# Reading a Nanobody Interface, One Side Chain at a Time

Our target was a polyketide cyclase from Nocardioides: MVTFTVSVDFAQAPDAVFAYLGDPARRAAWQASLRTVELLTDGPTGVGTAWHDVTWPGVRPRMEITVFEPGVRWAERGTWHGLVVDLTLDFVANGAGTTVRATASTYAPGWRRPLGWGLGLLGPVAARDDLRRAARLLG

Our starting binder was this nanobody: QLQLVESGGGLVQAGGSMRLSCAASGSIFFIYEGWHRQAPGKQRELVAAIVFGGTSYDDSVKGRFTISRDNTKNTVYLQMNSLKVEDTAVYYCARLSVIGDDLYPYWGQGTQVTVSS

The site had two neighboring parts. A largely hydrophobic helical stretch of the target presented Arg112, Pro114, Leu115, Trp117, Gly118 and Leu122, with Trp111 just before it. Beside it lay Trp80, His81 and a loop running from Pro57 to Arg60.

The nanobody met the helix mainly through CDR1 and CDR2, while CDR3 reached Arg60, Trp80, His81 and Trp111. Residue numbers run sequentially along each chain and follow no antibody scheme. Every structure and binding effect here came from computation, and none from experiment.

## Candidate 1: p.Val51Leu

We began in CDR2, with leucine replacing a valine that rested on the target's Pro114, Leu115 and Gly118. The candidate was predicted to bind more weakly, so the starting design remained the incumbent, our best so far. No reliable pose emerged, but a longer side chain may have fitted poorly against the helix.

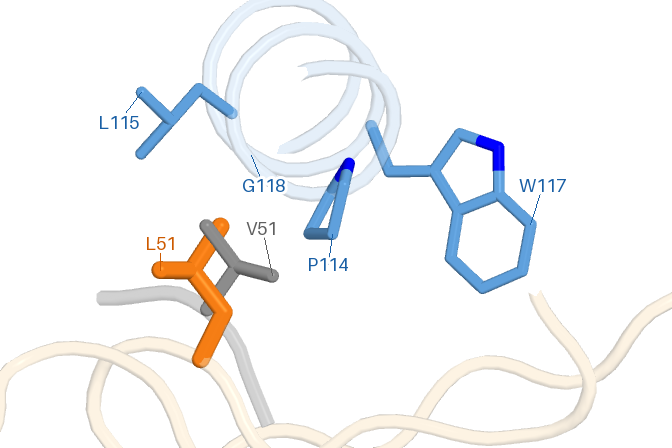
Here is p.Val51Leu, with the old side chain gray, the new one orange, and target Pro114, Leu115, Trp117 and Gly118 blue. Each close-up shows one of several predicted models, with close polar atoms joined by dashes; a bond that most other predictions lack is treated as absent in the text.

## Candidate 2: p.Ser56Gly

Ser56, also in CDR2, lay against the target's Trp117. With glycine there, the design was inferior by the score and could not be placed with confidence. Removing the side chain may have cost that contact or loosened the backbone.

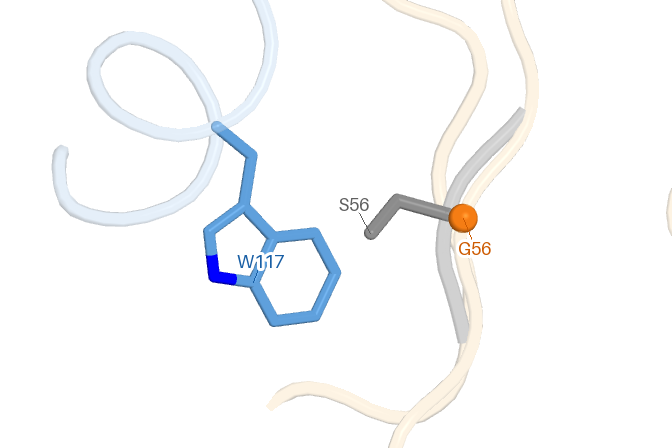
The p.Ser56Gly variant is laid onto the incumbent's pose beside target Trp117.

## Candidate 3: p.Gly100Asp

Over in CDR3, aspartate replaced a glycine that only grazed the target's Pro57, Gly58 and Val59. Predicted binding weakened. The pose was too uncertain to interpret, leaving bulk, charge and backbone strain all possible causes.

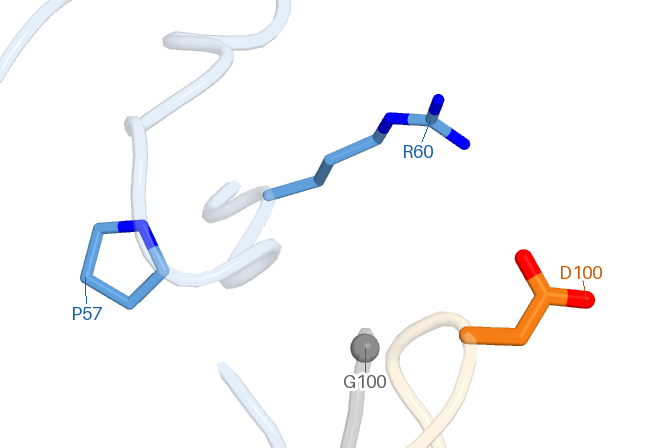
Target Pro57 and Arg60 appear alongside p.Gly100Asp.

## Candidate 4: p.Phe52Ile

Phe52 in CDR2 leaned on the target's Gly118 and Leu122. With isoleucine in its place, the nanobody was predicted to bind far more tightly and became the incumbent.

Ile52 kept only the Leu122 contact. Elsewhere, binder Tyr32 gained target Trp111 and binder Ser56 gained Pro114, while binder Val51 lost Gly118 and binder Leu96 lost Leu115. Perhaps a smaller hydrophobic group let the whole binding face settle differently on the helix.

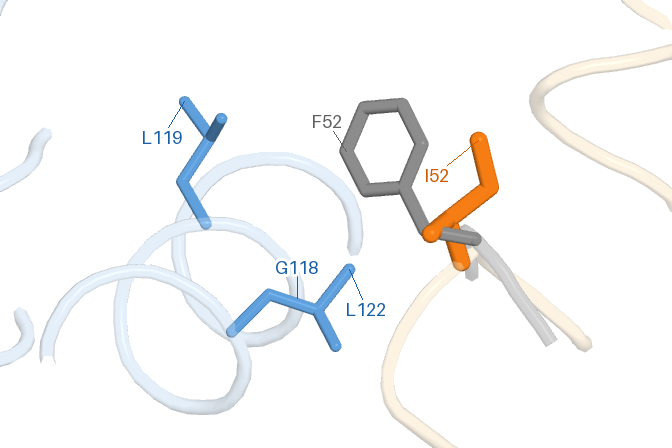
This view shows p.Phe52Ile with target Gly118, Leu119 and Leu122.

## Candidate 5: p.Gly53Leu

With Ile52 carried forward, leucine replaced the adjacent glycine, which skimmed the target's Gly118, Leu121 and Leu122. This candidate was far inferior by the score and had no dependable pose. Although the surroundings were hydrophobic, the loop may have needed glycine's small size or unusual backbone angles.

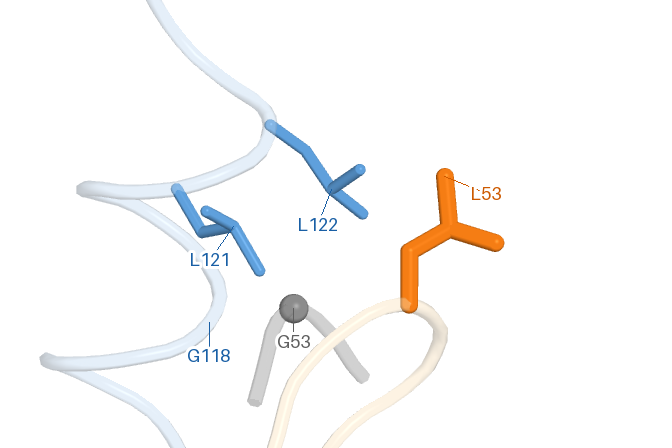
Target Gly118, Leu121 and Leu122 are drawn around p.Gly53Leu.

## Candidate 6: p.Gly54His

One step along, histidine replaced a glycine in faint contact with the target's Leu121. Modelled binding became much weaker. His54 did reach Leu121 and Leu122, but binder Ile31 lost target Leu115 and binder Ser56 lost Pro114. The local gain apparently came at the expense of the fit further along the helix.

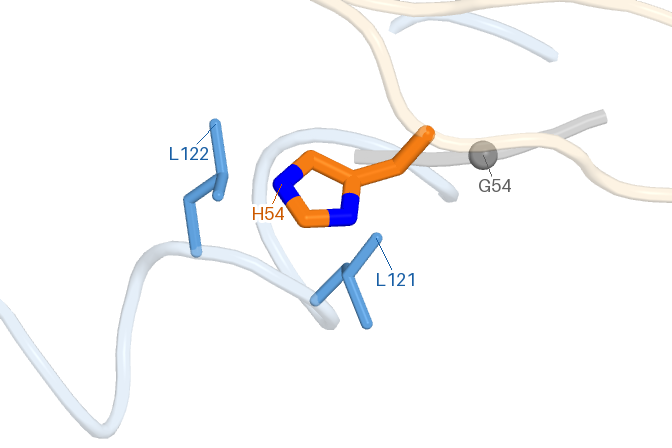
Here p.Gly54His appears with target Leu121 and Leu122.

## Candidate 7: p.Gly100His

Histidine was also tried at Gly100, which still brushed the target's Pro57 to Val59. The design was predicted to bind much more weakly. His100 found no lasting partner, although binder Ile31 picked up target Trp80. As with aspartate, a side chain here may have disturbed the shape of CDR3.

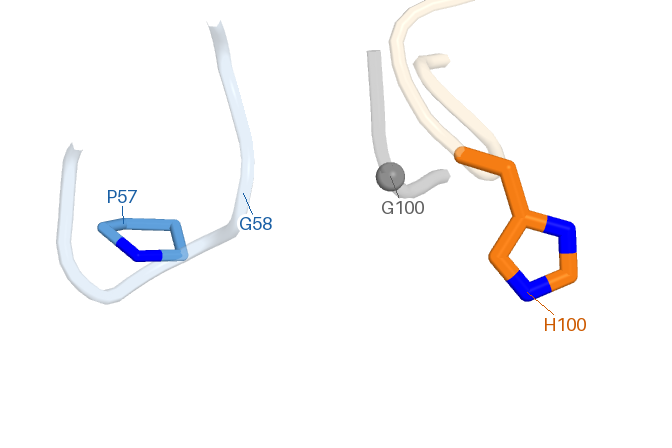
The close-up shows p.Gly100His near target Pro57 and Gly58.

## Candidate 8: p.Ser56Met

In the incumbent, Ser56 touched the target's Pro114. Methionine there proved superior by the score and was carried forward with Ile52.

Met56 contacted both Pro114 and Trp117, and binder Leu96 regained target Leu115. A flexible, nonpolar chain plausibly covered the two rings better than serine could, whereas glycine had offered nothing to cover them with.

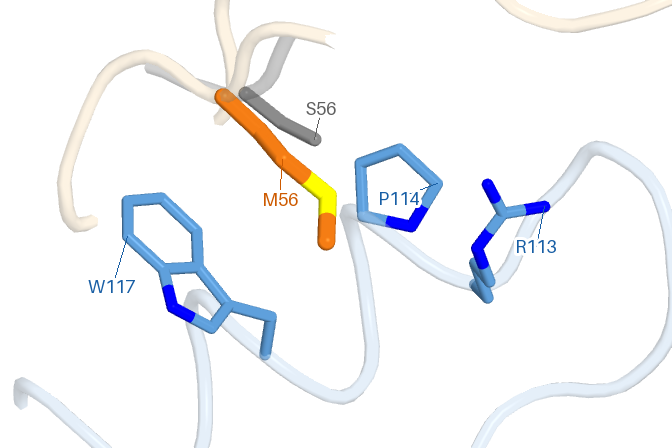
Target Arg113, Pro114 and Trp117 accompany p.Ser56Met.

## Candidate 9: p.Val51Ile

Val51 now sat against the target's Pro114, Leu115 and Trp117, and isoleucine enlarged it by one carbon. The candidate was expected to bind more weakly. Ile51 held Pro114 and Trp117 but lost Leu115. Together with the leucine result, that suggested little spare room.

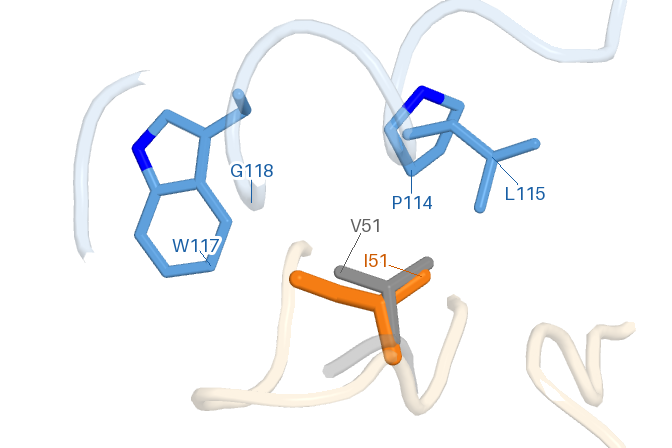
Here is p.Val51Ile among target Pro114, Leu115, Trp117 and Gly118.

## Candidate 10: p.Leu96Phe

Leu96 in CDR3 touched the target's Trp111, Arg112 and Leu115. Phenylalanine there was far inferior by the score. It kept only Trp111, a residue that binder Leu103 now reached and binder Tyr32 lost. The rigid ring probably upset the packing around that tryptophan.

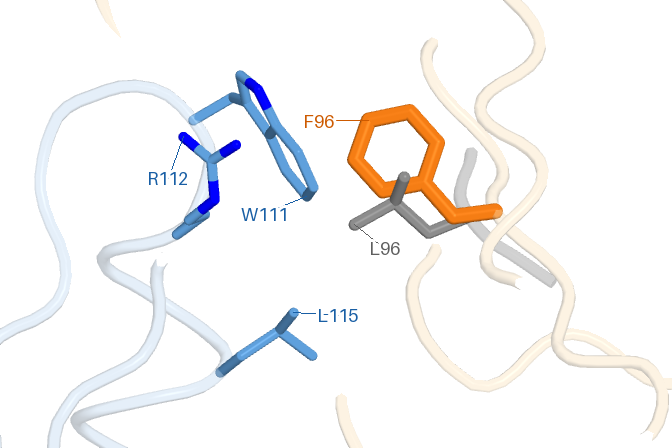
Target Trp111, Arg112 and Leu115 frame p.Leu96Phe.

## Candidate 11: p.Gly100Thr

Threonine came next at Gly100, on the fringe of the target's Pro57 to Val59. Predicted binding fell sharply, and Thr100 made no stable contact.

Binder Met56, Leu96 and Val98 gained target Arg113, Trp80 and Val59, respectively, while binder Ile31, Ile52 and Leu96 lost Leu115, Leu122 and Arg112. One substitution in CDR3 seemed to have shifted the whole nanobody.

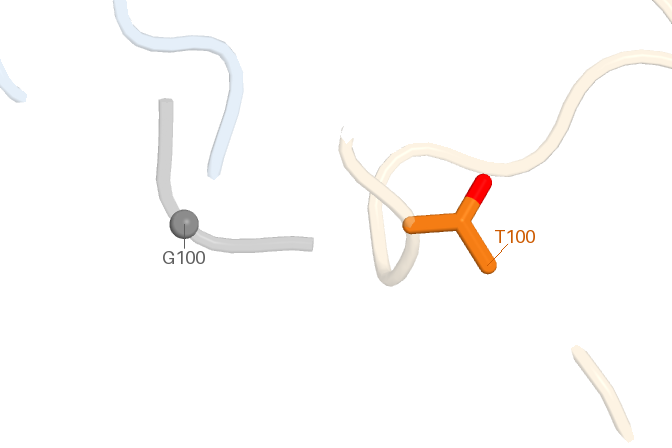
For p.Gly100Thr, the old binder is laid onto the new pose, with no target residue near enough to draw.

## Candidate 12: p.Gly100Phe

Phenylalanine then replaced the same glycine beside the same target loop. The nanobody was predicted to bind far more weakly. The ring found no steady contact, and the losses seen with threonine recurred. Charged, polar and aromatic replacements had all lost ground, which pointed to a need for glycine itself.

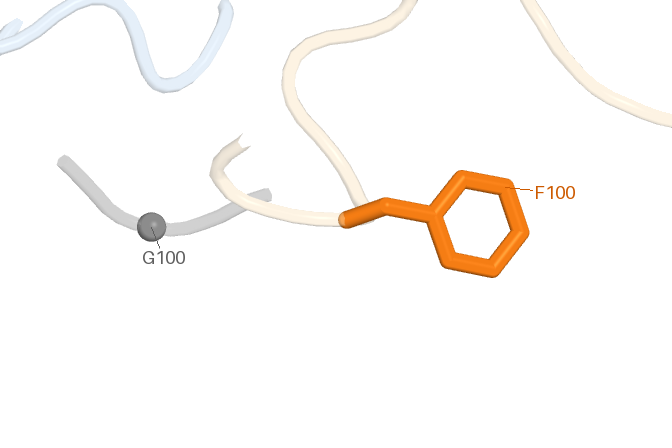
The old binder is overlaid on the p.Gly100Phe pose, with no target residue in drawing range.

## Candidate 13: p.Leu103Thr

Leu103 in CDR3 lay across the target's Trp80 and His81. Changing it to threonine left the design far inferior by the score. There was no trustworthy pose, but a shorter, more polar side chain may have covered those rings poorly.

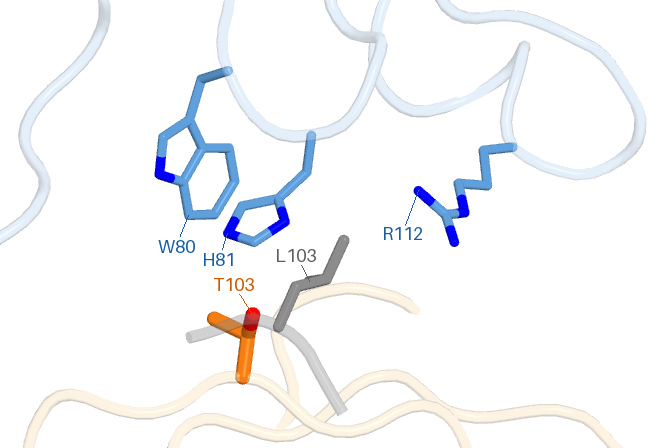
The p.Leu103Thr variant is laid onto the incumbent's pose near target Trp80, His81 and Arg112.

## Candidate 14: p.Leu96Asp

Aspartate brought a negative charge to position 96, where leucine had touched the target's Trp111, Arg112 and Leu115. This candidate was predicted to bind more tightly and became the incumbent, retaining Ile52 and Met56.

Asp96 gave up Leu115, stayed against Trp111 and formed a salt bridge with Arg112. Pairing with that positive charge was apparently worth more than the hydrophobic bulk of leucine or phenylalanine.

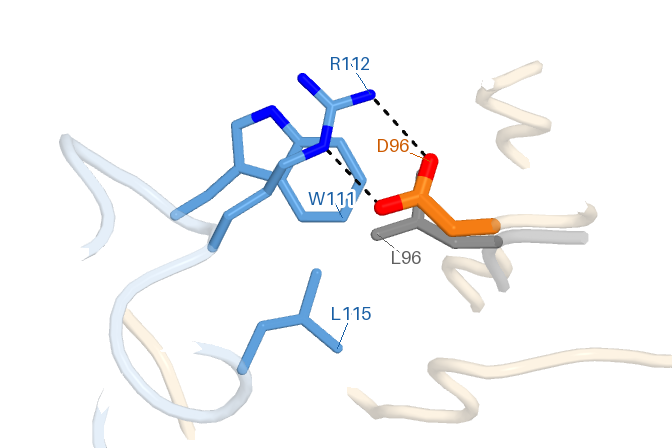
This view places p.Leu96Asp among target Trp111, Arg112 and Leu115.

## Candidate 15: p.Leu103Tyr

Tyrosine replaced Leu103, which by now touched the target's Arg112 as well as Trp80 and His81. Computed binding was much weaker. Yet Tyr103 kept those partners, added Leu115 and hydrogen-bonded to Arg112, so the contacts did not explain the result.

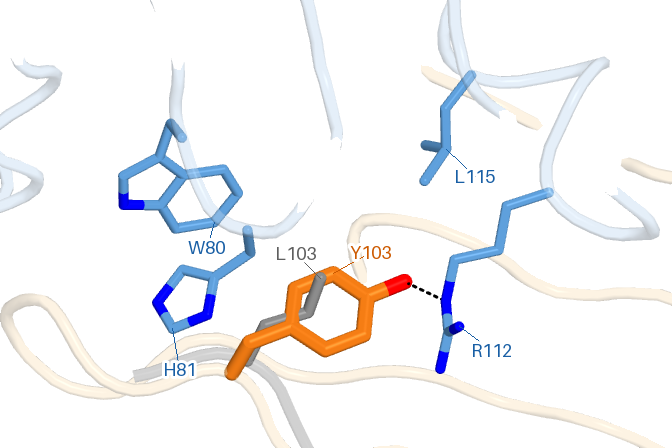
Target Trp80, His81, Arg112 and Leu115 are shown with p.Leu103Tyr.

## Candidate 16: p.Val51Ala

Alanine trimmed Val51, still seated on the target's Pro114, Leu115 and Trp117. The result was inferior by the score, and Ala51 no longer reached Trp117. Since both larger and smaller residues had fared worse, valine seemed to match the available space.

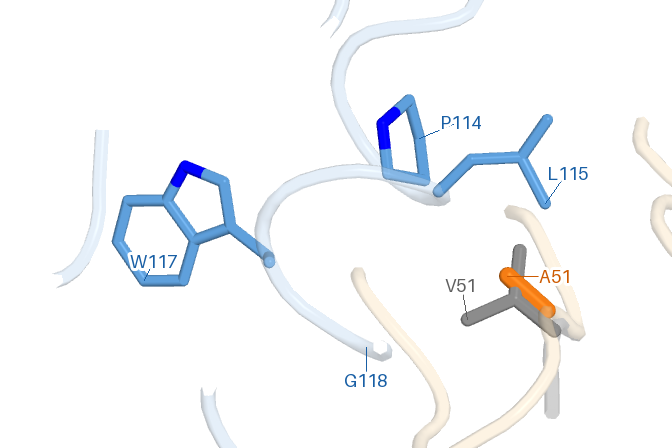
Here p.Val51Ala faces target Pro114, Leu115, Trp117 and Gly118.

## Candidate 17: p.Asp102Ser

Serine replaced Asp102, a CDR3 residue that lightly brushed the target's His81. Predicted binding was essentially unchanged, and the incumbent stayed. Ser102 made the same glancing contact, suggesting that the charge here contributed little.

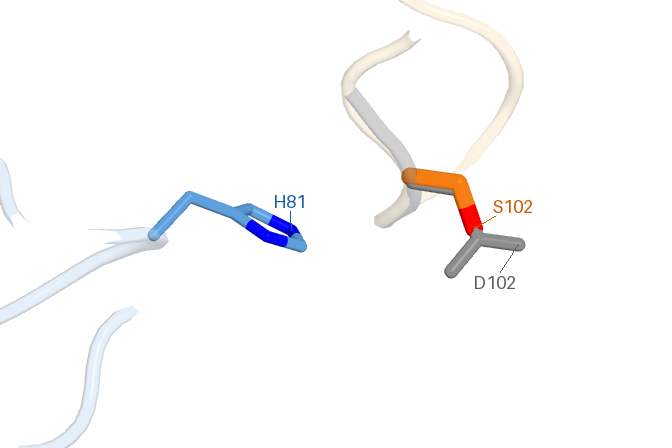
Target His81 is drawn beside p.Asp102Ser.

## Candidate 18: p.Asp101Val

Valine replaced Asp101, which rested on the target's Arg60 and hydrogen-bonded to that residue's backbone and to Trp80, with a backbone hydrogen bond to His81 as well. The candidate was predicted to bind more weakly.

Val101 merely grazed Gly58, Arg60, Trp80 and His81. Binder Asp96 added packing against target Arg112, but this presumably could not repay the lost hydrogen bonds.

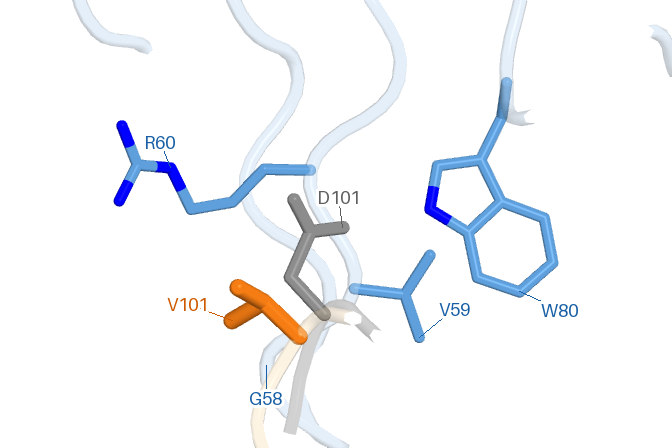
The close-up shows p.Asp101Val with target Gly58, Val59, Arg60 and Trp80.

## What this target wanted

The best design combined p.Phe52Ile, p.Ser56Met and p.Leu96Asp. It was far superior to the start by the score, and its interface was modelled with confidence.

Its sequence was: QLQLVESGGGLVQAGGSMRLSCAASGSIFFIYEGWHRQAPGKQRELVAAIVIGGTMYDDSVKGRFTISRDNTKNTVYLQMNSLKVEDTAVYYCARDSVIGDDLYPYWGQGTQVTVSS

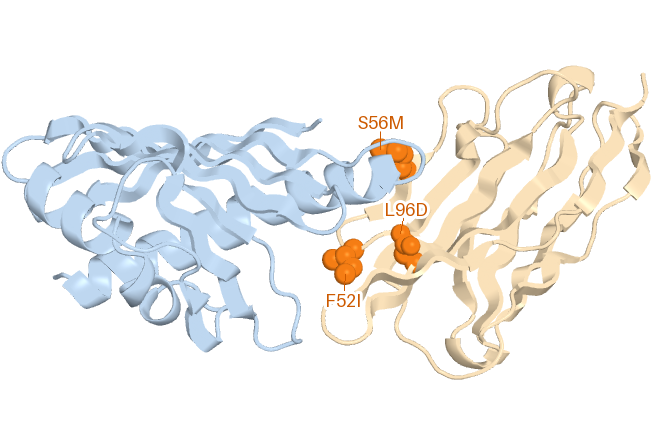
The whole complex shows the target in pale blue and the binder in pale orange, with side chains that differ from the start as orange spheres.

Along the target's helix, the predictions favored hydrophobic side chains of particular sizes: valine at binder position 51, isoleucine at 52 against Leu122, and methionine at 56 across Pro114 and Trp117. In CDR3, they favored aspartate at 96 to pair with target Arg112, aspartate at 101 for its hydrogen bonds, and leucine at 103 over target Trp80 and His81.

Other binder residues lined the interface but were never varied. Among them, Tyr32, His36, Pro105 and Trp107 surrounded target Trp111, Ile31 met target Leu115, and Val98 met target Trp80.

The predictions tolerated serine at binder position 102. They disfavored replacing Gly53, Gly54 or Gly100, placing aromatic rings at 52, 96 or 103, and shrinking 51, 56 or 103. Overall, they rewarded matching size and charge more reliably than they rewarded extra contacts.